Reshaping a nanobody against a phage tail assembly protein

We start with a nanobody that rests all three of its CDR loops on a largely helical face of a phage tail assembly protein from Burkholderiales. The target sequence may represent just one domain.

Target: MEPITHTLKHPVELKNKDGDVIETITELQLKRFKGADIRAIGNAKSKGEGEMMAVMISRSAGIPPSTFDQLDGEDVTEVGVLVAGFIGGALQIGVT

Starting nanobody: QVQLVESGGGPVEAGGSLRLSCAASGRTDSILLMAWFRQAPGKEREFLSVLPLFFGLPSIADSVKGRFTMSRDPAKITVYLQMNGLKPEDTAVYYCAASREGPKSLADIYEAMKDWGQGTQVTVSS

Here is the predicted structure of the unmutated complex.
Amino acid sequence: MEPITHTLKHPVELKNKDGDVIETITELQLKRFKGADIRAIGNAKSKGEGEMMAVMISRSAGIPPSTFDQLDGEDVTEVGVLVAGFIGGALQIGVT
Amino acid sequence: QVQLVESGGGPVEAGGSLRLSCAASGRTDSILLMAWFRQAPGKEREFLSVLPLFFGLPSIADSVKGRFTMSRDPAKITVYLQMNGLKPEDTAVYYCAASREGPKSLADIYEAMKDWGQGTQVTVSS
């Protein structure tokens, strides 16, 4: 699998329980989906486009929902364009 | 295979607004992305915005951010370009485009677009 590397315009700081920065994420590696990812994305679609985007991006980038929640909206939007190509027609049946 | 028809262009005074529409027909079930481009006389086509058809928010080019927005119909086969604060330099033919494949990067969006409309003229007078 050949992931797409996306450089964040707004890096994300990961912190421990004490509030110390333990990692700064400056880029995401966006991987194609496996069957489990497609199932999770399909389940999220019934909850709305926002939840579907959150699940798609989190699973493609291999990041937890809490990290996704910290991404700048501009980065979420740009990553959304890139991962749209990994979905293809897999979820089109339920989109209308 | 896929037909794209732009509408809503025309003359407008500087400072004014226009809303362009692009309706897709034919084999629309394979469309992943729809985008707006423009081409001023003697210039190359310029990327304006791109939107995943089934989800998400549009990515807008920096040159028009804050003035232009892109949206889609709830049925997701029609997209719009709302253009506000128009300037004479916005005068161009505006094109709708669609891709059935994901781009390899944001820089490759133009090359990913295999289906194009005929364009609609926007003319902004001072």

Numbering runs sequentially along each chain, without an antibody scheme. The nanobody's L33, V50, P52 and L106 gather around target V81, while its F55 lies against the target's M52, M53, M56, G80 and A84. Its K65 and R72 form salt bridges with target E74 and E49.

Every structure and outcome here is computed rather than measured, with effects judged by comparing scores of predicted interfaces. Each design makes substitutions in the nanobody and is compared with the best one so far, which we call the reference.

Design 1. We begin with G56→V + K104→R. G56 in CDR2 grazes target E49 and M53, and K104 in CDR3 grazes target I4. The pair is expected to make little difference, so the starting design remains the reference. Both new side chains stay at the fringe of the interface, which may be why so little changes.

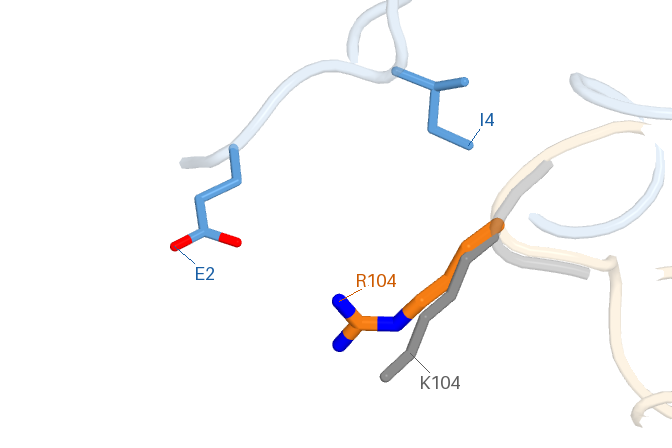
K104→R beside target E2 and I4, with the old side chain gray, the new one orange and target residues blue. In every panel, a dashed line is a polar contact in that particular model; the text goes by what most predictions agree on, which may be fewer bonds.

Design 2. In F55→L + K104→R, the same lysine substitution accompanies one at the CDR2 phenylalanine that covers the target's methionines, G80 and A84. This is superior by the score and becomes the reference. L55 packs only against M53, but its neighbor F54 now reaches target M52, M56 and A84. The smaller leucine may make room for that ring, though R104 could also contribute.

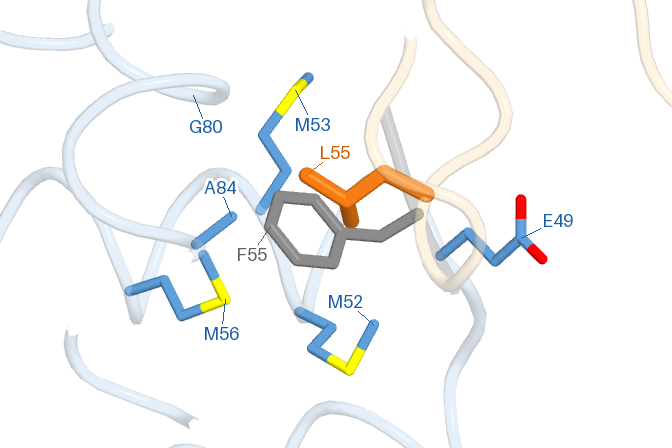
F55→L with target E49, M52, M53, M56, G80 and A84.

Design 3. Next comes L33→G + P52→A + L55→P. L33 in CDR1 touches target V81, P52 in CDR2 touches V81 and A84, and L55 touches M53. The combination is expected to hurt badly and is dropped. No reliable pose emerges, so we can only suspect that it strips away too much hydrophobic surface at once.

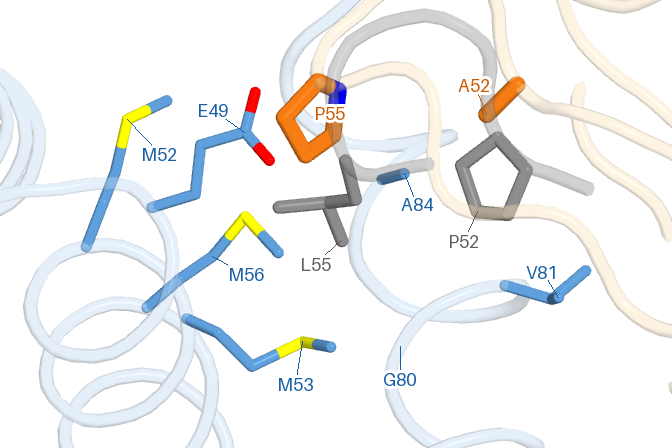
L55→P + P52→A near the target's methionines, V81 and A84.

Design 4. Take S30→D + P52→V + P58→A. S30 in CDR1 brushes target Q92, P52 sits against V81 and A84, and P58 in CDR2 brushes T77. These are expected to help, and all three are carried forward. V52 keeps the proline's partners, while nanobody F54 gains target L91 and T96, and L57 gains G80. Removing two prolines may let CDR2 settle better, but no single substitution can claim the credit.

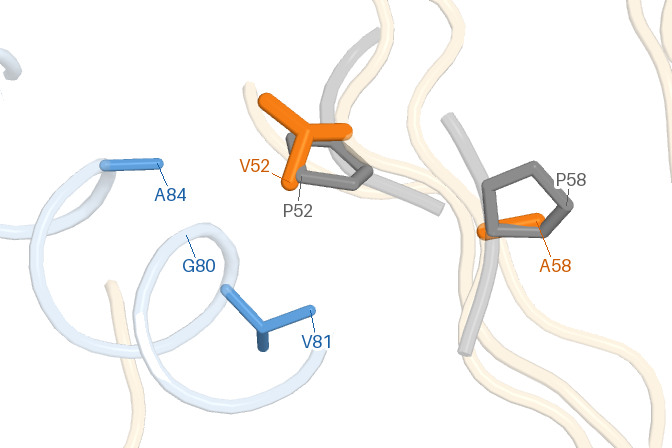
P52→V + P58→A with target G80, V81 and A84.

Design 5. D30→N removes the charge from a residue in light contact with target L91 and Q92. By the score it is about level, and D30 stays. The asparagine only skims Q92, suggesting that charge matters little at this edge.

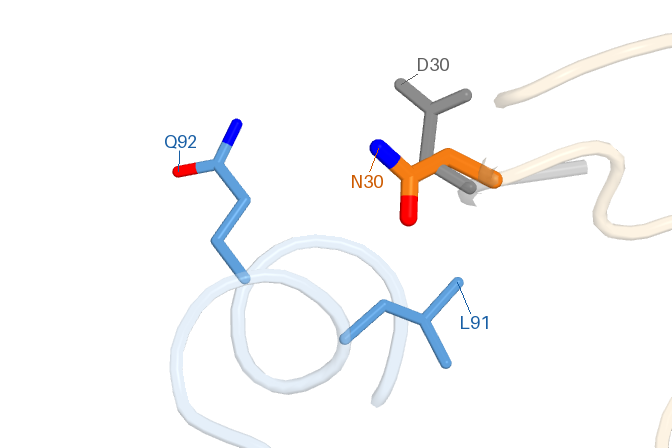
D30→N beside target L91 and Q92.

Design 6. S59→R + G102→V + R104→W enlarges three residues with only glancing contacts: S59 in CDR2 with target T77, E78 and V81, G102 in CDR3 with G85, and R104 with E2, I4 and L82. The result is far inferior by the score, and the reference stands. Crowding is plausible, but without a dependable pose we cannot locate the problem.

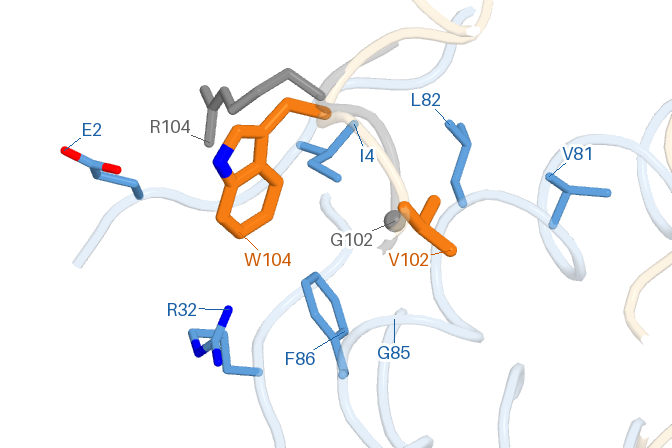
G102→V + R104→W near target I4, L82, G85 and F86.

Design 7. P103→E replaces a CDR3 proline that lightly touches target I4 and L82. It is expected to hurt, so the proline stays. The glutamate grazes those residues and V81, and nanobody R104 even gains a hydrogen bond to the backbone of target P3. The contacts give no clear explanation, though a charge may be unwelcome beside these nonpolar residues.

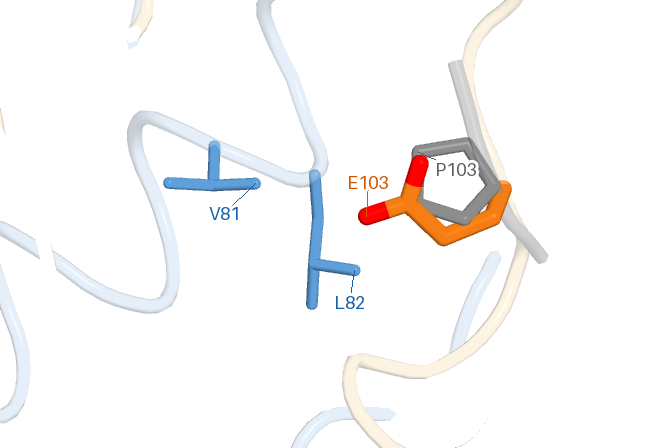
P103→E with target V81 and L82.

Design 8. Now consider S99→A + L106→M, both in CDR3. S99 has no consistent target contact, whereas L106 lies against target E78, V81 and L82. The pair proves superior by the score and joins the reference. M106 keeps the same partners, A99 makes no steady contact, and nanobody L55 picks up target M56. Flexible methionine may fit better, or alanine may act through the loop's shape.

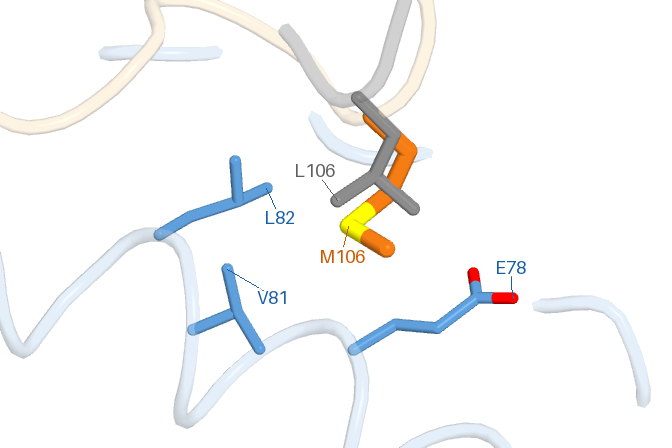
L106→M with target E78, V81 and L82.

Design 9. L55→D + S59→Q changes the leucine now resting on the target's three methionines and the serine skimming T77, E78 and V81. We expect it to hurt severely, and neither is kept. D55 leaves the methionines for target E49, and nanobody M106 loses target L82. Q59 hydrogen-bonds to T77 and E78, but that apparently cannot make up for the lost hydrophobic packing.

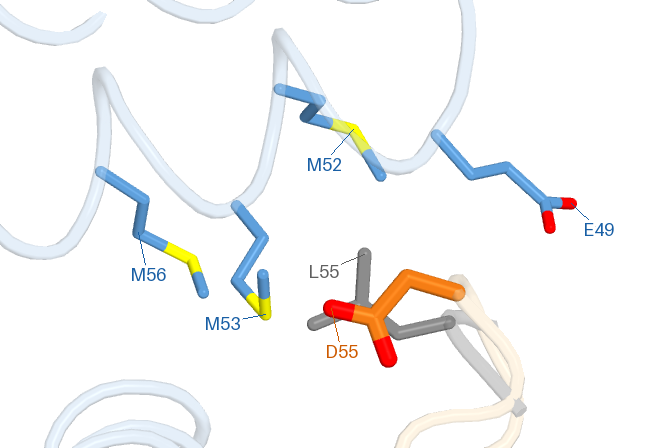
L55→D with target E49, M52, M53 and M56.

Design 10. With V52→Y + L57→Q, we alter the valine on target V81 and A84 and a CDR2 leucine on M53, T77 and G80. The score places this far below the reference, which is unchanged. Y52 retains only A84 and Q57 only M53, while nanobody F54 loses target M56, A84 and I87. The bulky tyrosine may displace F54, although the glutamine could share the blame.

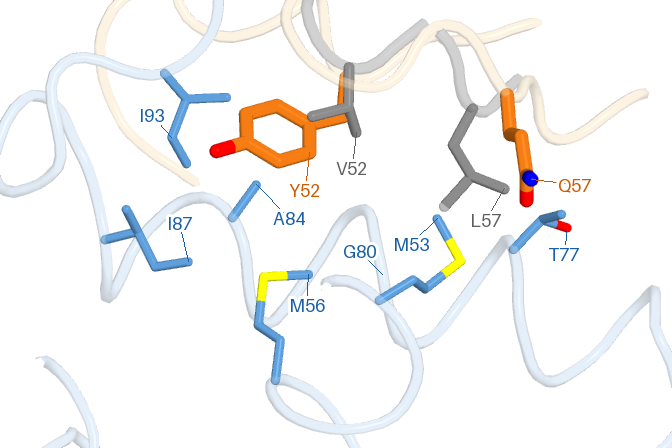
L57→Q + V52→Y near target M53, T77, G80 and A84.

Design 11. L57→S changes that same leucine, with its contacts to target M53, T77 and G80, on its own. This is expected to help and gives us a new reference. S57 keeps only M53, but nanobody S59 now packs against target T77, and P103 against V81. A small side chain here probably lets other residues sit closer.

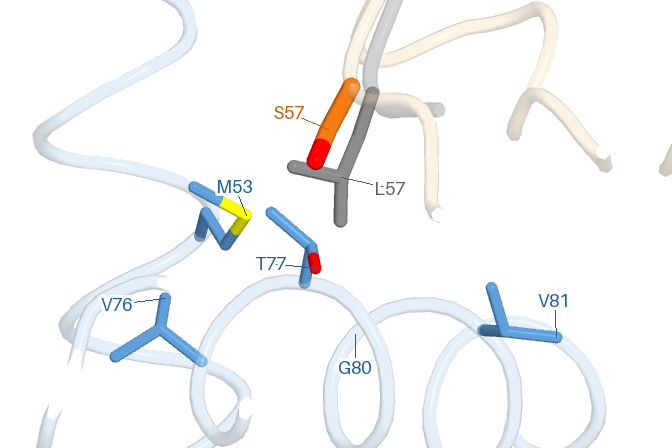
L57→S with target M53, T77 and G80.

Design 12. F54→D puts an acid in place of the ring that contacts target M52, M56, A84 and I87. It is inferior by the score, and F54 remains. The aspartate merely grazes target E49, and nanobody S59 loses T77. A short, charged side chain presumably leaves this hydrophobic patch uncovered.

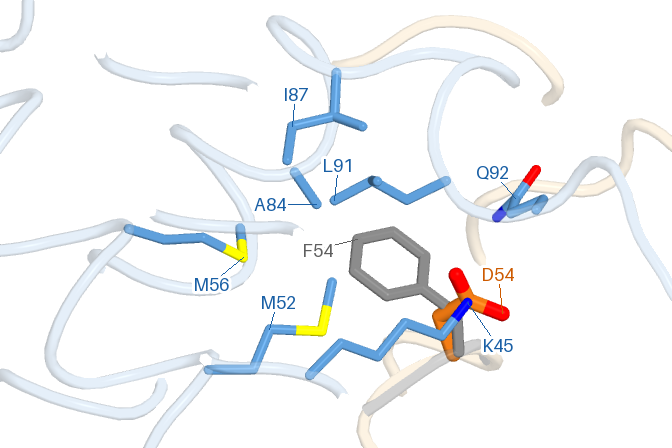
F54→D with target M52, M56, A84 and I87.

Design 13. F54→I + M106→I places isoleucine both at that ring's position and at the methionine on target E78, V81 and L82. The change is expected to hurt and is set aside. I106 preserves its partners, but I54 holds only M52, and nanobody S57 and S59 lose their packing. Position 54 seems to need reach as well as hydrophobicity, though I106 may also carry a cost.

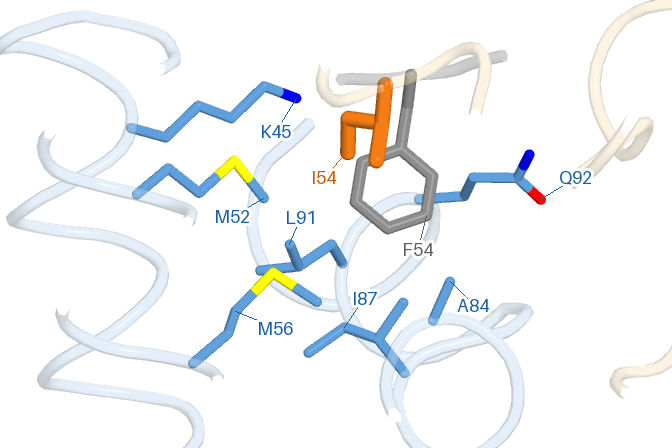
F54→I with target M52, M56, A84 and I87.

Design 14. In CDR1 we have D29→S + L33→D. D29 has no steady partner at this point, while L33 leans on target V81. The design is far inferior by the score and is discarded. Neither new residue holds a contact, and nanobody L55 loses target M52. Trading a leucine on V81 for a charge is the likelier cause.

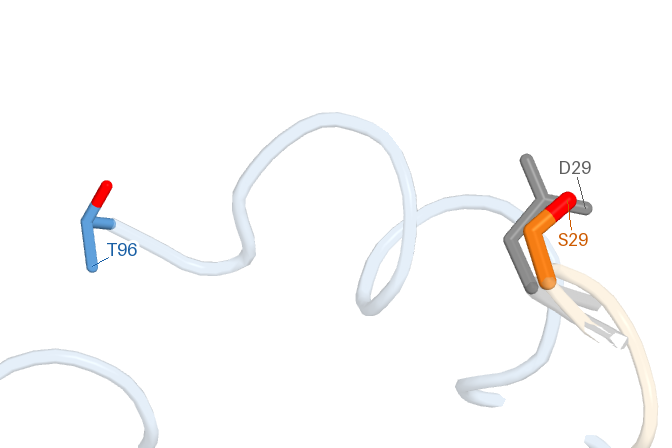
D29→S near target T96.

Design 15. V52→P + R104→S restores proline at the position on target V81 and A84, and shortens the arginine grazing I4 and L82. A large loss is expected, so the reference holds. Both positions keep their partners, yet nanobody L55, S57 and S59 lose target M52, M53 and T77, respectively. Proline may constrain CDR2 unfavorably, but we cannot separate that from losing the arginine.

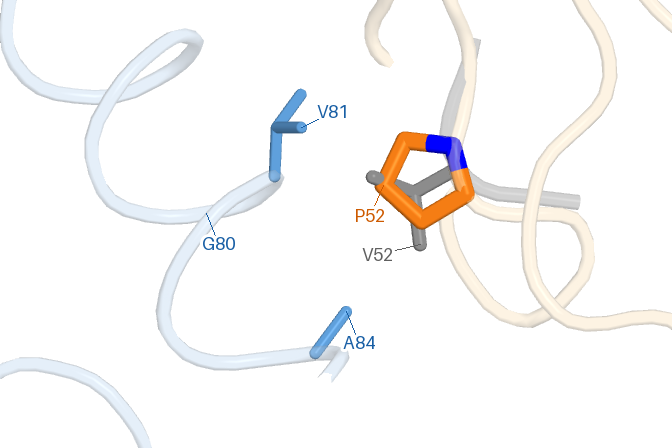
V52→P with target G80, V81 and A84.

Design 16. L55→A + S59→D replaces the leucine on the target's methionines and the serine on T77. By the score this is much inferior, and neither is adopted. A55 only brushes target E49 and M53, while D59 lands close to the acidic E74 and E78. Lost packing and charge repulsion probably both contribute.

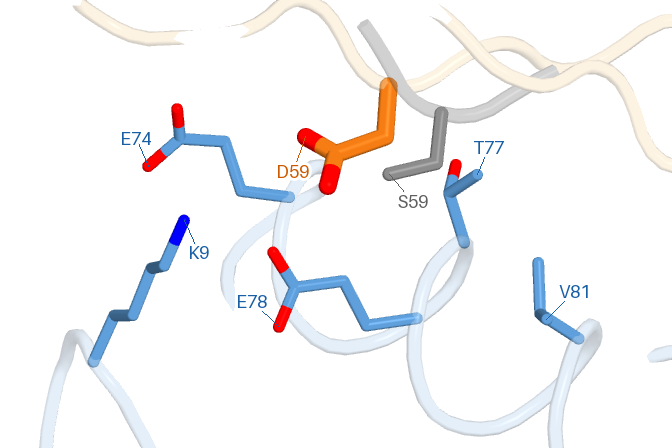
S59→D with target K9, E74, T77, E78 and V81.

The best overall is design 11, which is far superior to the start by the score and has a confidently predicted interface. It carries S30→D + P52→V + F55→L + L57→S + P58→A + S99→A + K104→R + L106→M.

Final nanobody: QVQLVESGGGPVEAGGSLRLSCAASGRTDDILLMAWFRQAPGKEREFLSVLVLFLGSASIADSVKGRFTMSRDPAKITVYLQMNGLKPEDTAVYYCAAAREGPRSMADIYEAMKDWGQGTQVTVSS

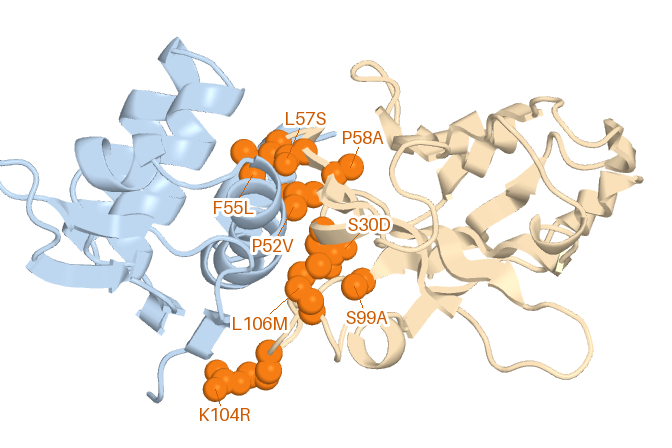
The final complex, with the target pale blue, the nanobody pale orange and side chains that differ from the start as orange spheres.

So what does this target want? The predictions favor hydrophobic cover over two neighboring patches. Around target V81, the nanobody supplies L33, V50, V52, P103 and M106. Over the target's methionines, it does best with a large aromatic at 54, which also reaches A84 and I87, and a medium-sized leucine at 55. Small serines suit nanobody positions 57 and 59, and the salt bridges from K65 and R72 are present in both the starting and final models, though never tested.

The predictions disfavor acids at nanobody positions 54 and 103. From combined substitutions, they also caution against acids at 33, 55 and 59, shrinking 55 below leucine, and tyrosine or proline at 52. Above all, they favor keeping both hydrophobic patches covered, even over gaining new hydrogen bonds.